# A minibinder's sheet against mannose-1-phosphate guanylyltransferase

A tyrosine on one of the target's helices sat in the middle of this binding site, surrounded by side chains from the binder's β-strands. The target was mannose-1-phosphate guanylyltransferase from Bacillales, and the binder was an 85-residue miniprotein. All structures and binding changes described here were predicted by computer, with none measured in an experiment.

Target sequence: MDKYAVIMAGGAGQRLWPFSRERKPKQFISVDGKKSMLEQTVTRIQDLIPPERCYVITNKNYLELTREVLKDVIPESNIILEPLQRNTAACISYASLLLEKKFKTGSVCFIPADSYIHNKYEYLKAVHQAYRETECCGGLVVIGVNPTYPATGYGYIQVNPTDRFGSRNVCNVHQFKEKPNLDTAKKYVKTGTYLWNSGMVAGSFQAFRDEIKLHMPHHFALLSKALEHHDSPDFQNEIANAYAGLPRLSFDNGVLEHCNGLRTVKGYFDWNDIGSLDSLAQTVELDANNNAVVGHHIGIDTSDSIIYSQDMLVTTIGLTNVIIVKTEDAMIVCPKERAQDIKTLVEMLKKSGHEKYT

Starting binder: AKVKLKGNTLRIIDDDGDESIIELSDSARSKLSKLGLTEEDLDNEDSMELEKQWFDDDGNAYFKFKNKGKEKTLVVYDDGDVEVR

That tyrosine, the target's Y121, touched binder residues S20, I22, F55, A61 and V76. Nearby, the backbone of the binder's third strand hydrogen-bonded to target residues N119 and K120. A script chose the mutations and applied each to the template, meaning the best design so far.

## The strands beside the target's K120

The first variant changed D to S at position 14, in the binder's second strand, and predicted affinity stayed about the same. D14 had formed a salt bridge with the target's K120, whereas serine found no lasting partner. The binder's D18 took up a bridge to K120, while its D16 lost one to the target's K35. One acid may have covered for another at K120. The template kept D14.

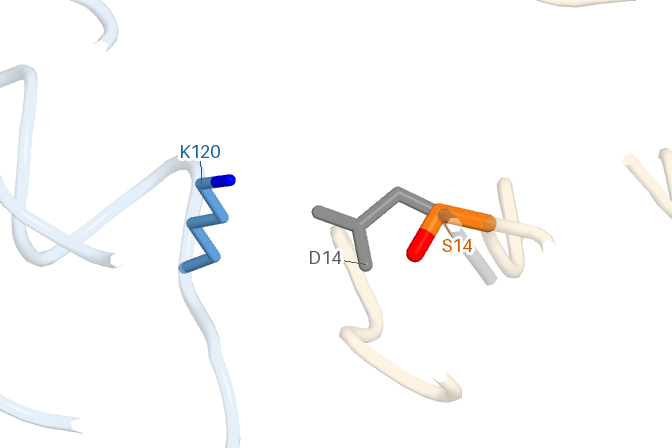
D to S at binder position 14, with the old side chain in gray, the new one in orange and the target's K120 in blue. Dashes in these pictures mark polar contacts in a single prediction; the description keeps to bonds found in a majority of the models.

D to K at position 18, in the third strand, came out behind in the prediction. The aspartate had rested against the target's K120, and the lysine hydrogen-bonded to the target's T43 instead. Binder D16 also lost its salt bridge to target K35, and binder Q53 its hydrogen bond to target D47. With the target's R44 and K120 nearby, a positive charge was probably a poor match, and D18 stayed.

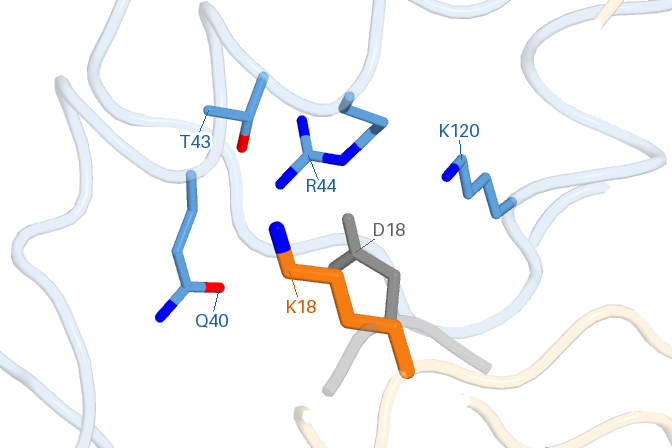
D to K at binder position 18, shown with target residues Q40, T43, R44 and K120.

With S to I at position 20, on the same strand, the modelled interaction got much weaker. Serine had nestled against the target's Y121 and hydrogen-bonded to its backbone. Isoleucine leaned on the target's K120 instead, and the backbone hydrogen bond from binder D57 to target H128 disappeared. Isoleucine has no hydroxyl and is bulky and branched, so the lost bond, crowding or both could explain the drop. Serine was retained.

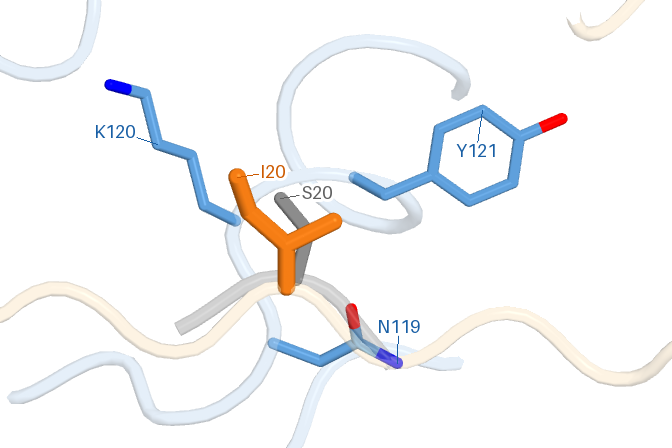
S to I at binder position 20, beside target residues N119, K120 and Y121.

## The face of the sheet and its acidic rim

Changing F to W at position 55, in the fourth strand, gave higher predicted affinity. Phenylalanine had lain against the target's Y121, L124 and K125. Tryptophan kept those contacts, reached the target's D47 and L48, and gained a hydrogen bond between its own backbone and that of D47. Elsewhere, binder D18 formed a salt bridge with target R44. The larger ring seemed to span the neighbouring target helices more fully, and this variant became the template.

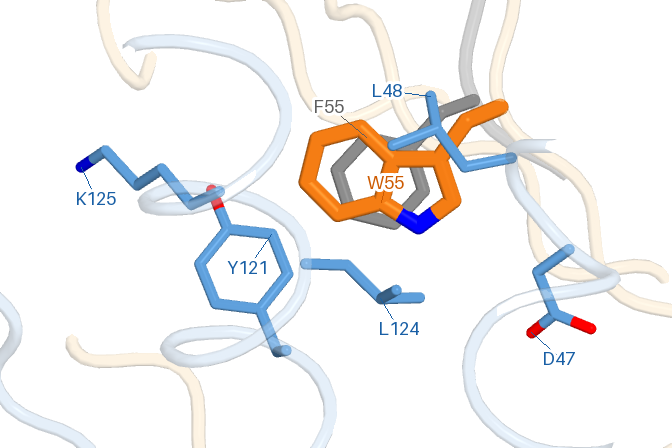
F to W at binder position 55, among target residues D47, L48, Y121, L124 and K125.

On the W55 template, D to E at position 14 was predicted to be harmless, though no help. Glutamate preserved the salt bridge to the target's K120 but came close to the like charge of the target's D47. Binder D16 gained contact with target K35, and binder D18 touched and hydrogen-bonded to target Q40. Those gains and the repulsion may have cancelled, and the mutation was not adopted.

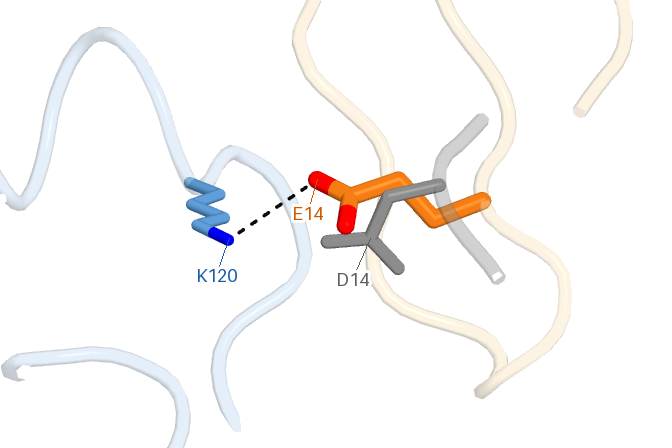
D to E at binder position 14, with the target's K120.

Predicted affinity was lower after D to S at position 56, in the fourth strand. Both residues only grazed the target's H128, so the contacts did not explain the loss. The template held on to D56.

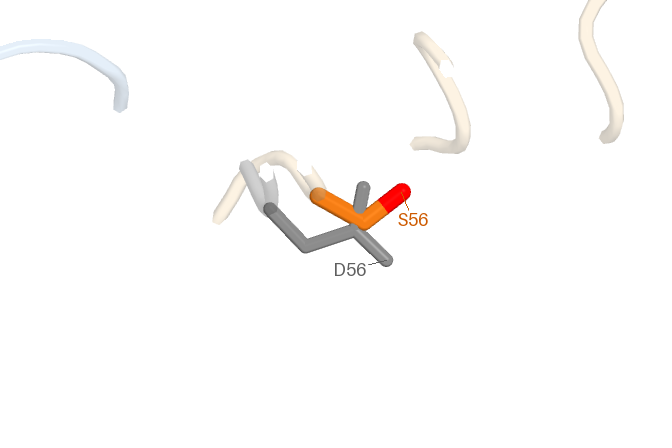
D to S at binder position 56, with no target residue close enough to be drawn.

The loop mutation D to E at position 16 came out level in the prediction. Either acid formed a salt bridge with the target's K35, which suggested that the loop and the flexible lysine could accommodate the extra length. D16 remained.

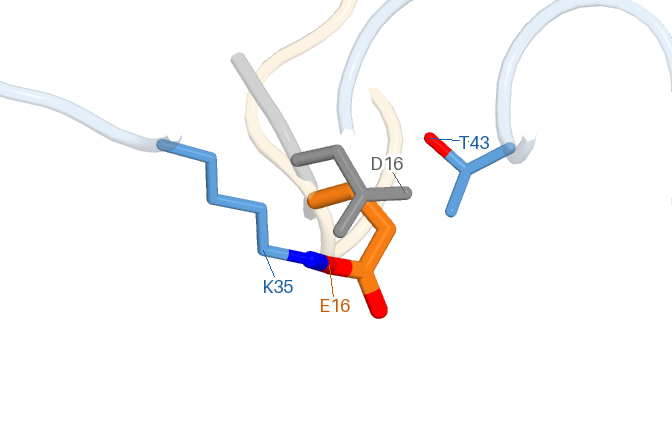
D to E at binder position 16, near target residues K35 and T43.

A to L at position 61, in the fifth strand, was expected to hurt badly. Leucine touched the target's Y121, just as alanine had. However, the binder's Q53 no longer lay against the target's D47, and the binder's W55 lost its backbone hydrogen bond to that same residue. The likely reading was that alanine already filled the available space, so a larger side chain pushed the sheet out of position. The variant was set aside.

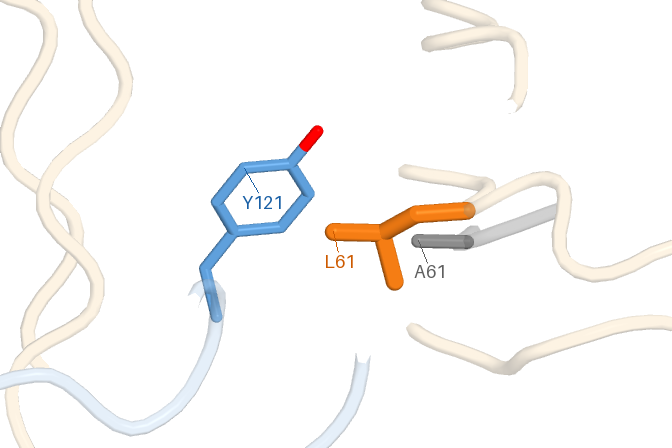
A to L at binder position 61, with the target's Y121.

Back in the fourth strand, Q to S at position 53 came out ahead in the prediction. Glutamine had both pressed against the target's D47 and hydrogen-bonded to it, while serine kept only the hydrogen bond. No new contact accounted for the gain, though a short side chain may have made the bond with less crowding or less loss of flexibility. S53 joined W55 in the template.

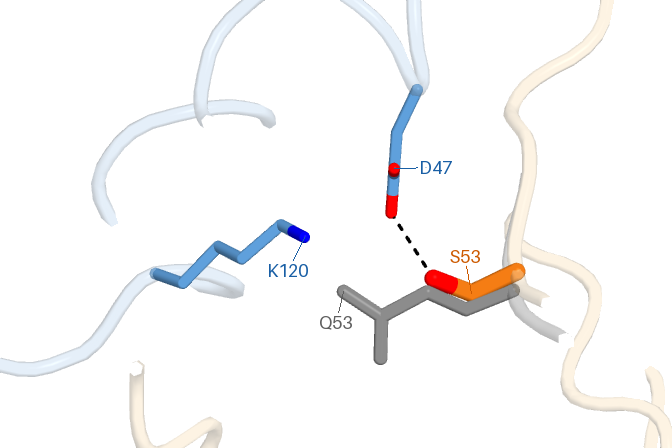
Q to S at binder position 53, shown with target residues D47 and K120.

## The binder's loops and helix

Against this updated template, D to N at position 16 left the modelled interaction about as strong as before. The salt bridge to the target's K35 became a hydrogen bond, and asparagine also touched the target's T43. Binder D18 gained further contact with target R44. Together with the glutamate variant, this suggested that a polar partner for K35 could serve with or without a charge. The template was unchanged.

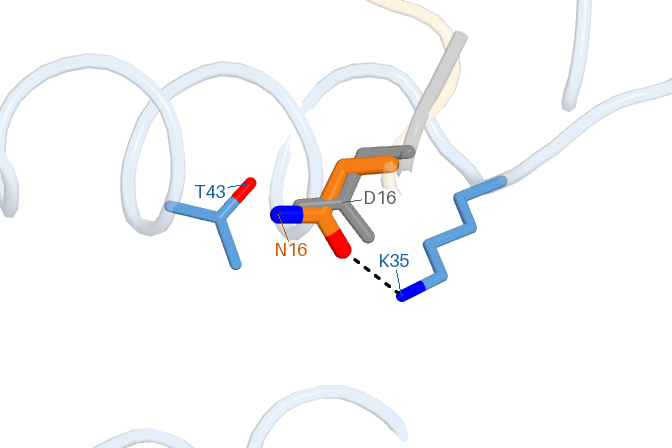
D to N at binder position 16, near target residues K35 and T43.

L to I at position 37, in a binder loop, made no real difference to predicted affinity. Neither side chain had a persistent contact with the target, and exchanging such similar hydrophobic residues presumably disturbed little. L37 was kept.

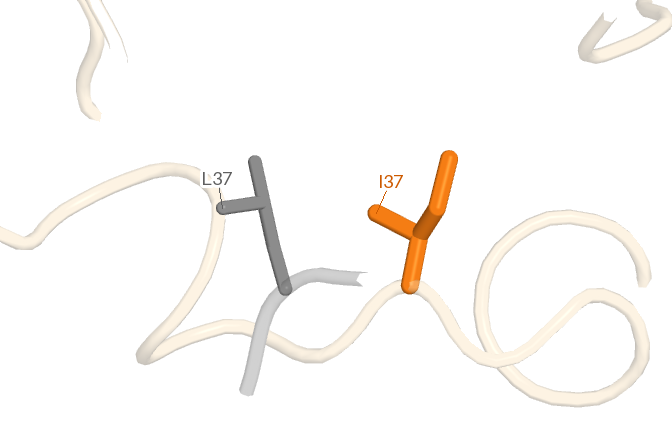
L to I at binder position 37, where no target residue was near enough to be drawn.

In the binder's first helix, S to R at position 27 was expected neither to help nor to hurt. Serine had no stable contact with the target, and arginine found none despite its length and charge. The mutation was not carried forward.

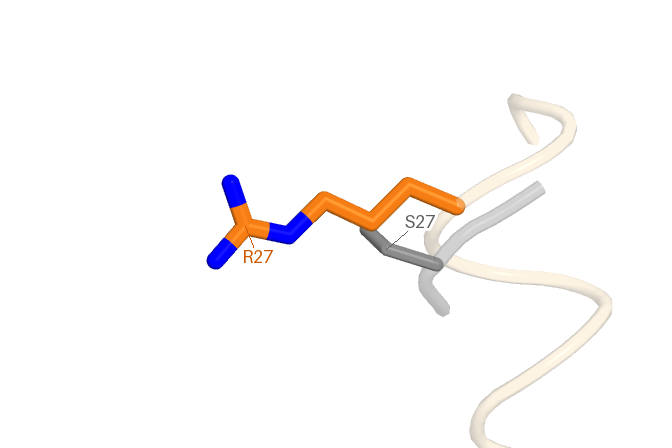
S to R at binder position 27, with no target residue close enough to appear.

The variant with D to E at position 78, in another loop, roughly tied with the template in the prediction. Both acids formed a salt bridge with the target's R132, so side-chain length appeared to matter little there. D78 stayed in place.

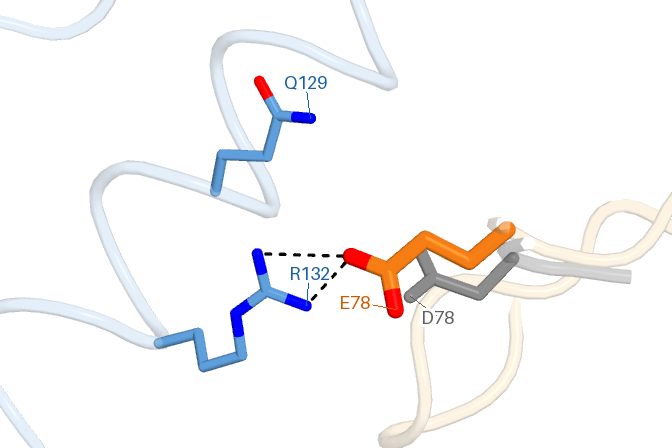
D to E at binder position 78, alongside target residues Q129 and R132.

## The interface as a whole

The best design combined F to W at position 55 with Q to S at position 53. Its predicted affinity was higher than the starting binder's, and its interface was modelled with confidence.

Final binder: AKVKLKGNTLRIIDDDGDESIIELSDSARSKLSKLGLTEEDLDNEDSMELEKSWWDDDGNAYFKFKNKGKEKTLVVYDDGDVEVR

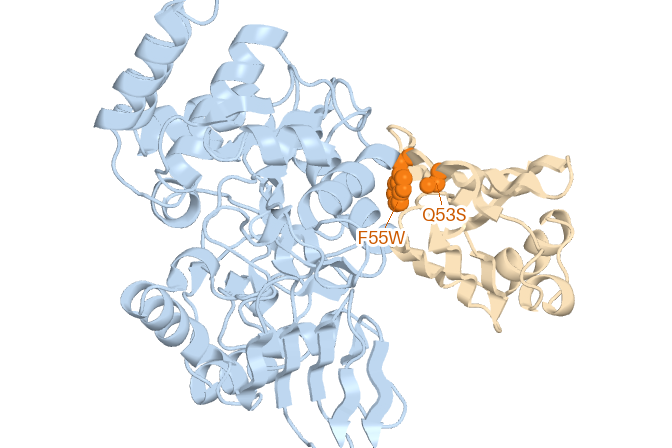
The final complex, with the target in pale blue, the binder in pale orange and the changed binder side chains, S53 and W55, as orange spheres.

The predictions favored a sheet fitted closely around the target's Y121, with side-chain size chosen position by position. Binder position 55 did better with a large aromatic that also reached the target's D47 and L48, and position 53 with a short hydrogen-bond donor for D47. Positions 20 and 61 favored small residues: serine to bond with the backbone of Y121, and alanine to sit against that tyrosine. The binder's I22 and V76 completed this patch, and the backbone of its E19 and I21 bonded to the target's K120 and N119, although these positions were never varied.

Around the rim, the predictions favored an acid over a lysine at binder position 18, near the target's R44 and K120, and aspartate over serine at 56. Binder positions 14, 16 and 78 accepted the polar or acidic alternatives tried. The changes to avoid were a positive charge at 18, serine at 56 and, above all, bulky hydrophobic side chains at 20 or 61.